# Mutating a minibinder against elongation factor 1-beta

The target was elongation factor 1-beta from Methanothrix sp.

Target sequence: MPDAIDVKSRATFIPARPVASQDHEVKLMGDAAVRMRVMPESTDVDLEKLAEDIKKAVPSFARMHAIEQKPIAFGLKALIVVTIMDDKGGRSPDEIEEAVRNLPGVESVEVEEVGLI

Starting binder sequence: SLEEFVEKLKRKLKSGDPRDVIRSEVEEFLEKEGLDRRDAAYVFKQIKKEIKKSFKDPRYVEEFDRVVKALLAQQ

In silico complex, binder last:
């Protein structure tokens, strides 16, 4: 009788936090995920346009993974941006950060996390 | 909105000690919103920009900045 591979094994739900959710959407070995918090200059900034500008500004050594809007207060929202880059390519997350920081409507950019995946 | 917050502040500043009024409004906001330190700092930076536009006396933006820095340092 052939043994079935148990593809239904699931991690038991971890009560405090799920396993890092970004791992579900990225299956590249030797890569790094760079998560940035992007603060717009004001509530007048068109966040849809800013998100598109961010996608276009990401350097060619990296690729866009996700952008989410995070409400803060008074209609102000941050954009949480995750990009993927080769961790061994000799490039720096700082180059991505700088490209985004130079866009119109950006008050600040902070790299929150760089995680090997 | 930012404008409504600043207009409320402006009204209360007509009859109270500026530091006490500003501290009370900032504390109320922090308790109500539950923001972490970075998000709070960003919001207060935006409020400060609105104060600069709305108030003639630059002392109010200076008092606001001093109060905010003191309150955020307590965390």
């Amino acid at each position: 009788m052939p043994d079935a591979i148990d593809v239904k094994s699931r991690a038991t739900f971890i009560p405090a936090r799920p396993v890092a959710s970004q791992d579900h959407e990225v299956k590249l070995m030797g890569d790094a995920a760079v998560r940035m918090r992007v603060m717009p200059e004001s509530t007048d900034v068109d966040l849809e346009k800013l998100a598109e500008d961010i996608k276009k500004a990401v350097p060619s050594f990296a690729r866009m993974h996700a952008i989410e809007q995070k409400p803060i207060a008074f209609g102000l929202k941050a954009l949480i941006v995750v990009t993927i880059m080769d961790d061994k390519g000799g490039r720096s997350p700082d180059e991505i950060e700088e490209a985004v920081r130079n866009l119109p409507g950006v008050e600040s950019v902070e790299v929150e996390e760089v995680g090997l995946i | 909105s930012l404008e409504e917050f600043v207009e409320k502040l402006k009204r209360k500043l007509k009859s109270g000690d500026p530091r006490d009024v500003i501290r009370s409004e900032v504390e109320e906001f922090l308790e109500k919103e539950g923001l972490d330190r970075r998000d709070a700092a960003y919001v207060f930076k935006q409020i400060k920009k609105e104060i600069k536009k709305s108030f003639k006396d630059p002392r109010y933006v200076e008092e606001f900045d001093r109060v905010v820095k003191a309150l955020l340092a307590q965390q």

All structures and effects on binding described here were computed, not measured.

## Trial 1: L2Y

L2Y was predicted to perform far worse against the target than the starting design, which remained the incumbent, or best design so far. In the binder's first helix, L2 and F5 both rested against target F74, an aromatic loop residue. Tyrosine kept that contact but F5 lost it, while binder R38 gained one with target E110. The larger, hydroxyl-bearing side chain may have disturbed the fit around F74.

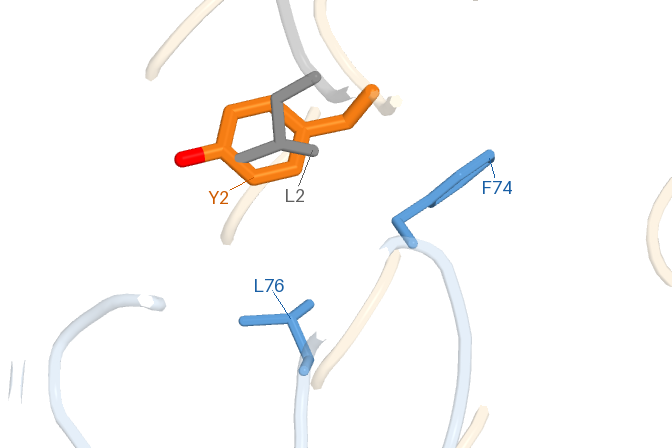
L2Y beside target F74 and L76, with the old side chain gray, the new one orange and target residues blue. Throughout, dashed lines are the polar contacts of just the one model drawn; only those that persist from model to model count as bonds in the text.

## Trial 2: I47L

With I47L, predicted affinity held steady, and the mutation was not kept. Isoleucine and leucine both reached from the binder's third helix to target F74. They are equally large and similarly hydrophobic, so the position of the branch apparently mattered little.

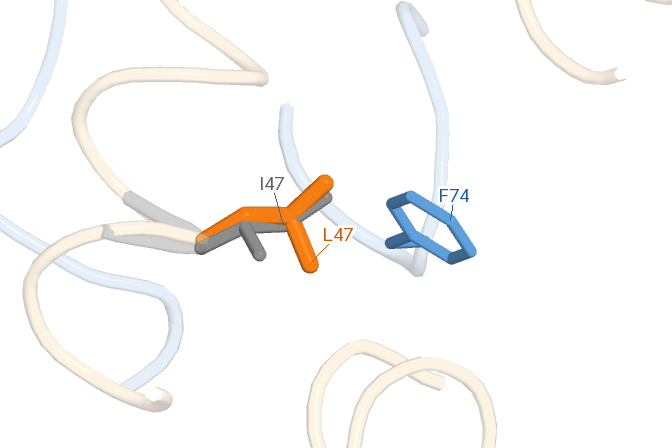
I47L with target F74.

## Trial 3: F29L

Applied to the incumbent, F29L was binding-neutral in the prediction and was set aside. F29, in the second helix, touched target A73 and F74, whereas the smaller leucine reached only F74. Binder I47 also lost F74, and binder D39 lost its salt bridge to target K70. New hydrogen bonds from binder Q46 and K49 to the backbone of target E41 may have offset these losses.

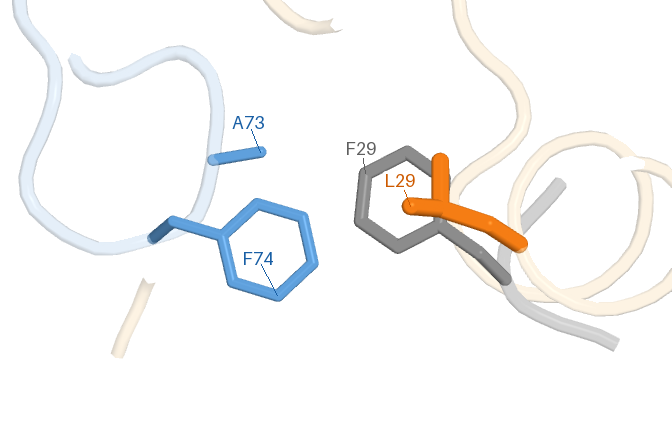
F29L with target A73 and F74.

## Trial 4: R38E

R38E made the binder stickier toward the target in the model, and this variant became the incumbent. R38, in the third helix, had formed salt bridges with target E110 and E112, but it also pressed against the positively charged target R37. Glutamate gave up those bridges and lay against the like-charged E110, while binder D36 gained a salt bridge to R37.

Removing a positive charge beside R37, and letting D36 pair with it, probably outweighed the cost. A side chain's salt bridges have to be judged together with the other charges around it.

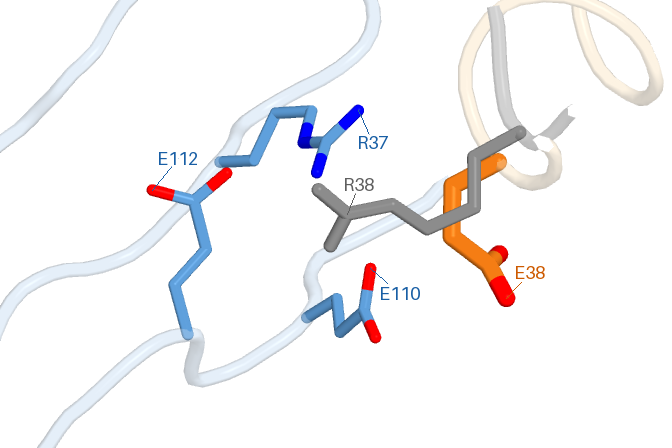
R38E with target R37, E110 and E112.

## Trial 5: F5M, E33T and K45R

Computationally, the binder carrying F5M, E33T and K45R bound more favorably than the incumbent and replaced it, carrying R38E along. The flexible M5 preserved phenylalanine's contact with target F74. E33, in the second helix, had only grazed target I72 and A73, and threonine made no lasting contact. In the third helix, R45 kept lysine's salt bridge to target E107, though not its close packing.

Elsewhere, binder L2 gained a backbone-to-backbone hydrogen bond with F74, binder V43 reached target L76, and binder Q46 hydrogen-bonded to E107. The binder may have seated better overall, but no single mutation could be credited.

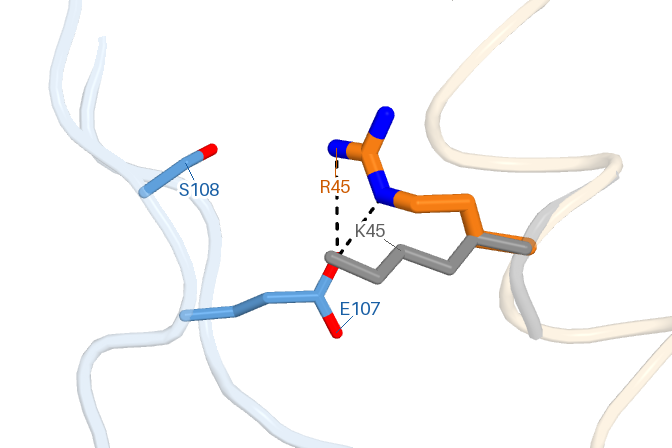
K45R with target E107 and S108.

## Trial 6: D36N, E38S and Y42I

The modeled complex suggested that D36N, E38S and Y42I together greatly loosened binding, so the incumbent stayed. The variant could not be placed reliably on the target, leaving only the old contacts to reason from.

Binder D36, in a loop, had paired with target R37, and binder E38 had touched target E110; both replacements were uncharged. Y42, in the third helix, had lain against target M39, P40, I72, L76 and E107 and hydrogen-bonded to the P40 backbone. Isoleucine has neither that reach nor a hydroxyl, making it a plausible but unproven cause.

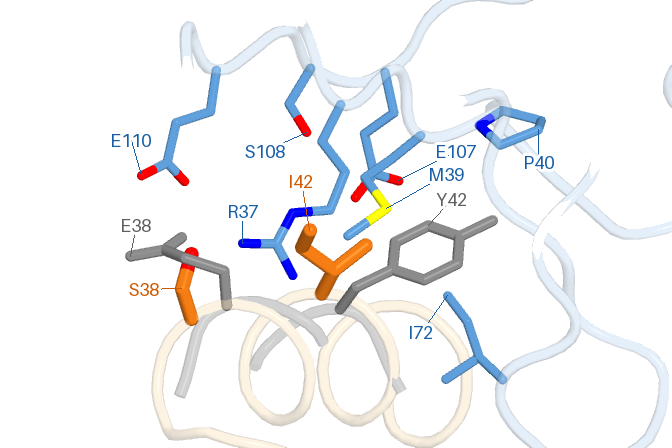
Y42I and E38S, laid onto the earlier design's pose, with target R37, M39, P40, I72, E107, S108 and E110.

## Trial 7: A40Y

The A40Y variant was predicted to perform far worse than the incumbent and was dropped. Neither residue at this third-helix position made steady contact with the target. Nevertheless, binder L2 lost its backbone hydrogen bond to target F74, and binder D36 lost target R37. Binder E38 traded the vicinity of target E110 for that of E112 and formed a salt bridge with target K70. These changes suggested a shifted pose, but did not explain why tyrosine would cause one.

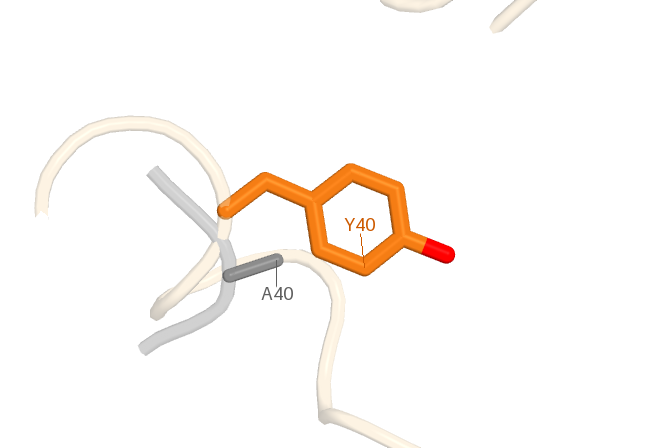
A40Y, with no target residue close enough to be drawn.

## Trial 8: S54Q

For S54Q, computed affinity stayed about the same, and the incumbent stood. Position 54 lay farther along the third helix, where neither polar side chain engaged the target, so glutamine's extra length presumably had nothing to reach.

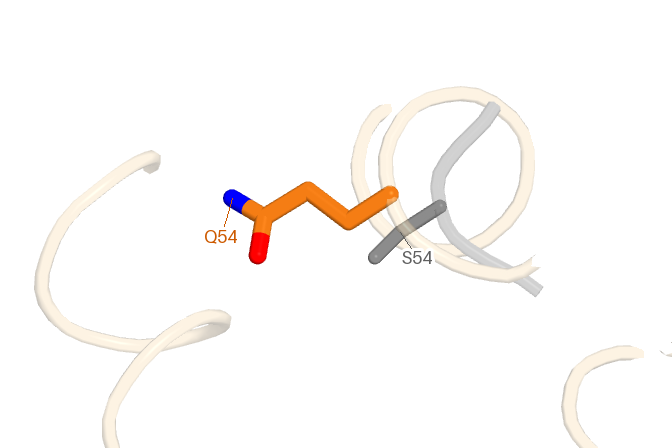
S54Q, with no target residue near enough to show.

## Trial 9: L2F

L2F was predicted neither to favor nor to disfavor binding and was not adopted. Phenylalanine retained leucine's packing and backbone hydrogen bond with target F74 and also reached target T43 and L76. Meanwhile, binder Q46 lost its hydrogen bond to the backbone of target E41, perhaps canceling the gain.

An aromatic ring could therefore fit here. Tyrosine's hydroxyl may have been the problem in trial 1, although that trial used an earlier incumbent.

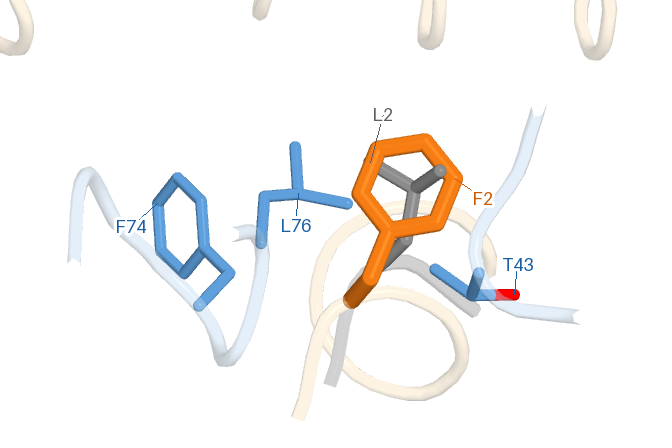
L2F with target T43, F74 and L76.

## Trial 10: L2K, D39N and R45K

Together, L2K, D39N and R45K left the modeled binder much less sticky, and none was kept. K2 still touched target F74 but lacked the backbone hydrogen bond. D39, in the third helix, had formed salt bridges with target R37 and K70; neutral asparagine kept its contact with target I72 but offered only a hydrogen bond to R37 in their place. K45 still paired with target E107.

Binder F29, V43 and Q46 also lost their links to target A73, L76 and E107, respectively. Lost charge pairing and a new charge beside F74 were both plausible causes.

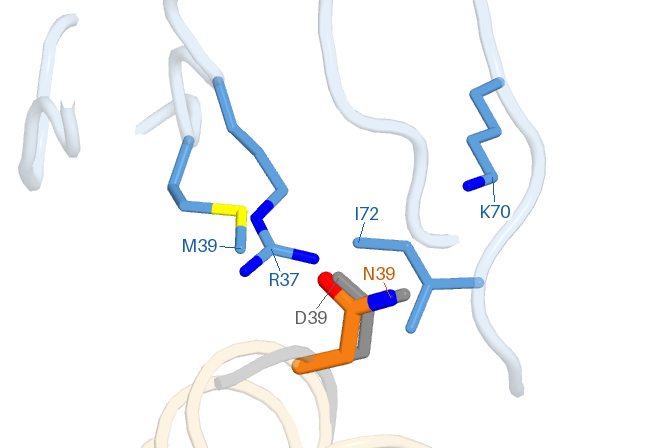
D39N with target R37, M39, K70 and I72.

## Trial 11: E38K, D39E and Q46Y

The binder carrying E38K, D39E and Q46Y was computed to bind less favorably than the incumbent, which remained. K38 formed a salt bridge with target E110, but restored a positive charge near target R37. E39 kept the bridges to R37 and target K70 while losing target I72. In the third helix, Y46 lay against target F74 and L76, without glutamine's hydrogen bonds to target E41 and E107.

Binder V43 traded L76 for target A73, binder F29 lost A73, and binder L2 lost its backbone bond to F74. As in trial 4, the design with a basic residue at 38 fared worse, although the other mutations could have contributed here.

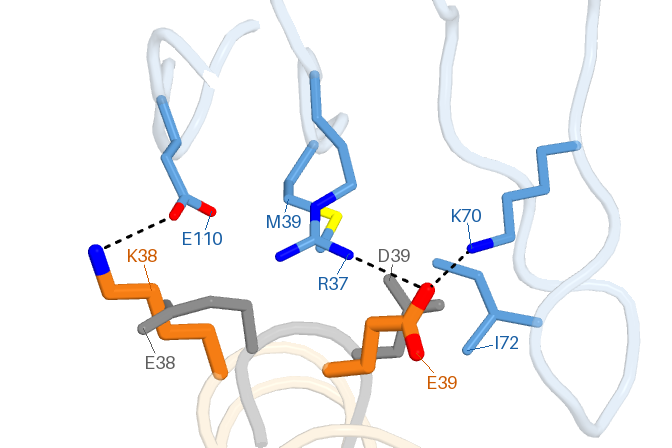
D39E and E38K with target R37, M39, K70, I72 and E110.

## Trial 12: E7A

The model suggested that E7A left binding essentially unchanged, and it was not carried forward. Neither residue at this first-helix position held a contact with the target, so the charge appeared dispensable for the interface.

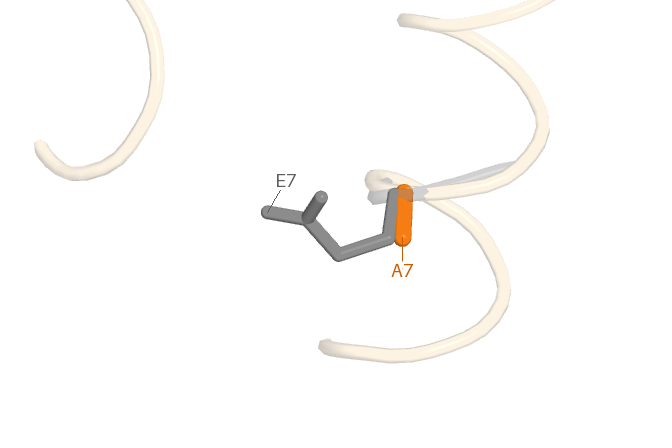
E7A, with no target residue within drawing range.

## Trial 13: E27R, D39E and A40Y

The variant with E27R, D39E and A40Y performed on par with the incumbent in the prediction and did not replace it. Position 27, in the second helix, and position 40 stayed clear of the target before and after. E39 reproduced aspartate's contact with target I72 and its salt bridges to target R37 and K70, although binder E38 no longer rested against target E110.

Charge thus seemed more important than length at 39. The contacts did not explain why A40Y, so costly alone, was tolerated in this company.

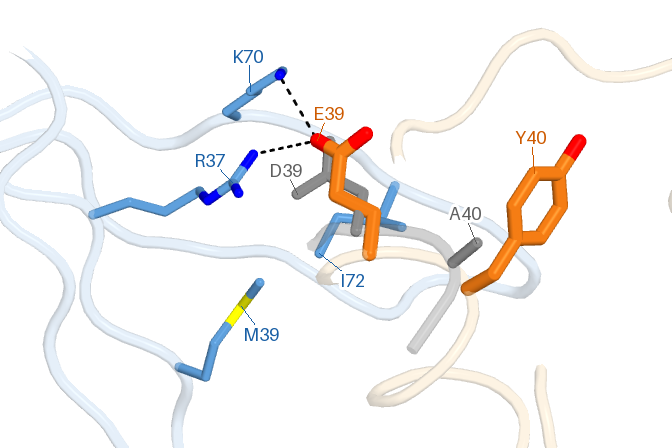
D39E and A40Y with target R37, M39, K70 and I72.

## Trial 14: Y42R

With Y42R, predicted affinity declined sharply, and the incumbent was retained. The model found no dependable binding position for the variant. Tyrosine's ring had covered the largely hydrophobic patch of target M39, P40, I72 and L76. Arginine probably could not reproduce that fit, and its charge would suit the patch poorly. This single mutation isolated the importance of Y42.

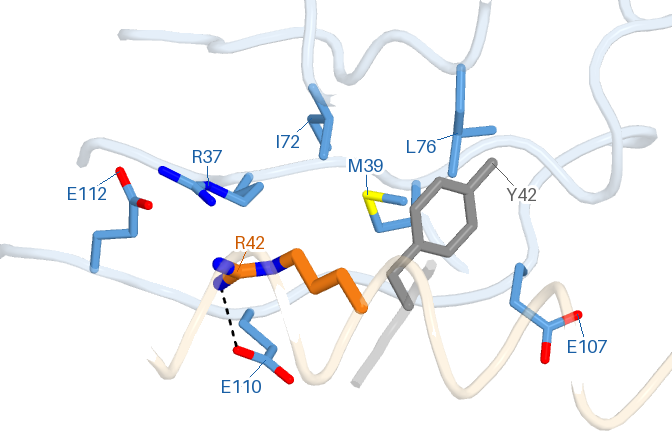
Y42R with target R37, M39, I72, L76, E107, E110 and E112.

## Trial 15: L35M, D39S and Y42H

In combination, L35M, D39S and Y42H strongly disfavored predicted binding and were discarded. M35, in the loop before the third helix, kept leucine's contact with target I72. S39 hydrogen-bonded to target R37 but lost I72 and the salt bridges. H42 touched target M39 and hydrogen-bonded to target E107, yet no longer reached target P40, I72 or L76. The smaller, more polar ring and the missing charge at 39 may both have cost affinity.

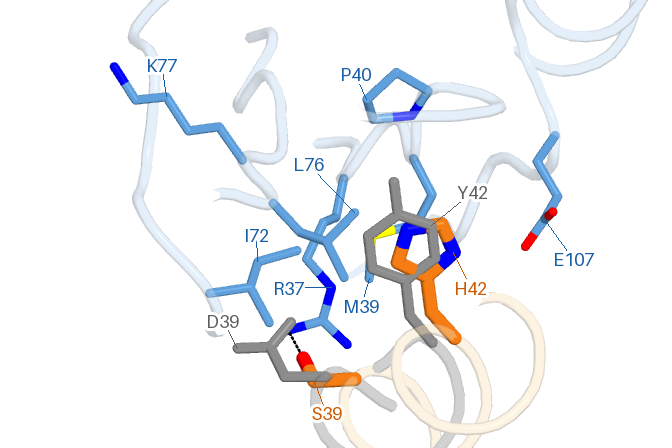
Y42H and D39S with target R37, M39, P40, I72, L76, K77 and E107.

## Trial 16: M5L, F29H and V43I

M5L, F29H and V43I made the binder far less sticky in the model, leaving the incumbent in place. L5 lost methionine's contact with target F74, and the more polar H29 kept F74 but lost target A73. In the third helix, I43 added target I72 and A73 to valine's contacts with F74 and L76.

Binder K53 gained a salt bridge to target D44, but binder D36, E38 and D39 lost target R37, E110 and K70, respectively. The extra contacts may have reflected crowding or a shifted pose, and the blame could not be divided among the mutations.

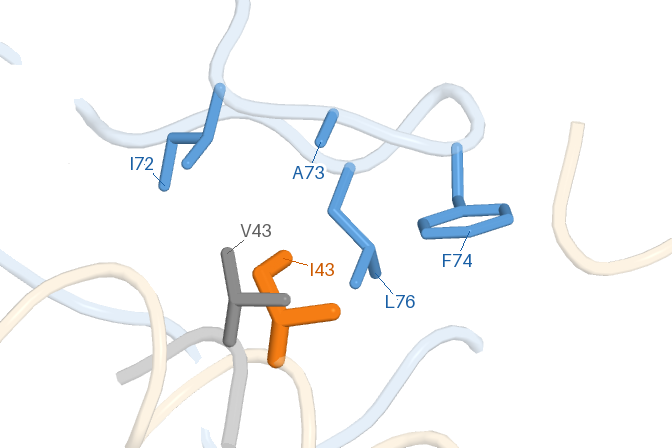
V43I with target I72, A73, F74 and L76.

## Trial 17: A41E

Computationally, the A41E variant bound comparably to the incumbent, and the mutation was not kept. Although next to Y42 in the third helix, binder position 41 made no persistent target contact as either alanine or glutamate, which probably explained its tolerance of a charge.

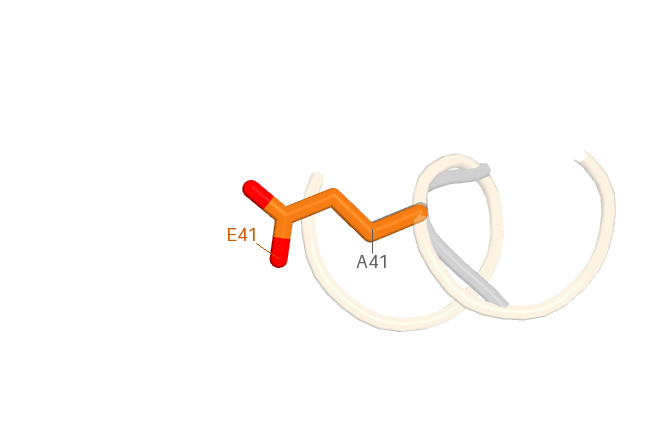
A41E, with no target residue close enough to appear.

## The final design

The best design overall came from trial 5 and carried F5M, E33T, R38E and K45R. It was predicted to bind far better than the starting design, with a confidently modeled interface.

Final binder sequence: SLEEMVEKLKRKLKSGDPRDVIRSEVEEFLEKTGLDREDAAYVFRQIKKEIKKSFKDPRYVEEFDRVVKALLAQQ

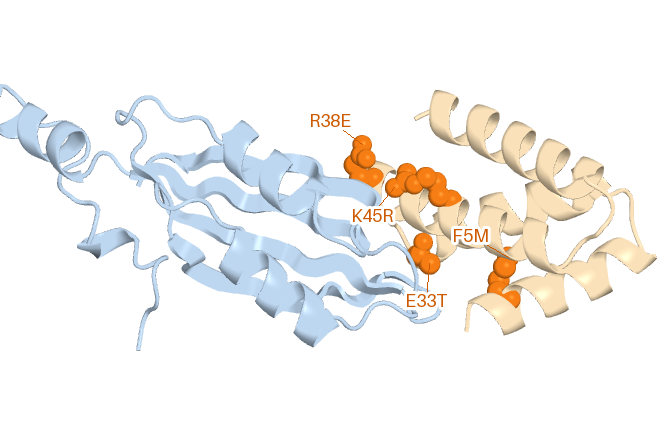
The whole final complex, with the target pale blue, the binder pale orange and side chains that differ from the start as orange spheres.

## What this target wants from a binder

The predictions favored tyrosine at binder position 42, covering target M39, P40, I72 and L76 and hydrogen-bonding to the P40 backbone. Every variant that replaced it fared far worse. They also favored hydrophobic side chains around the target's I72–F74 segment, supplied by binder L2, M5, F29, L35 and V43. L2F, F29L and I47L were each tolerated, whereas variants with tyrosine or lysine at 2, or histidine at 29, did poorly, the latter two alongside other mutations.

Near target R37 and K70, the predictions favored acidic residues: aspartate at binder position 36, glutamate at 38, and either at 39. Near target E107, the best design placed basic R45 and K49, with Q46 hydrogen-bonding to E107 and the backbone of target E41.

The changes to avoid, on this computed evidence, were replacing binder Y42, putting a positive charge at 38 and, less certainly, neutralizing 39. Substitutions at 7, 41 and 54 made little difference, but A40Y alone was costly, so lying outside the interface did not guarantee that a mutation was harmless.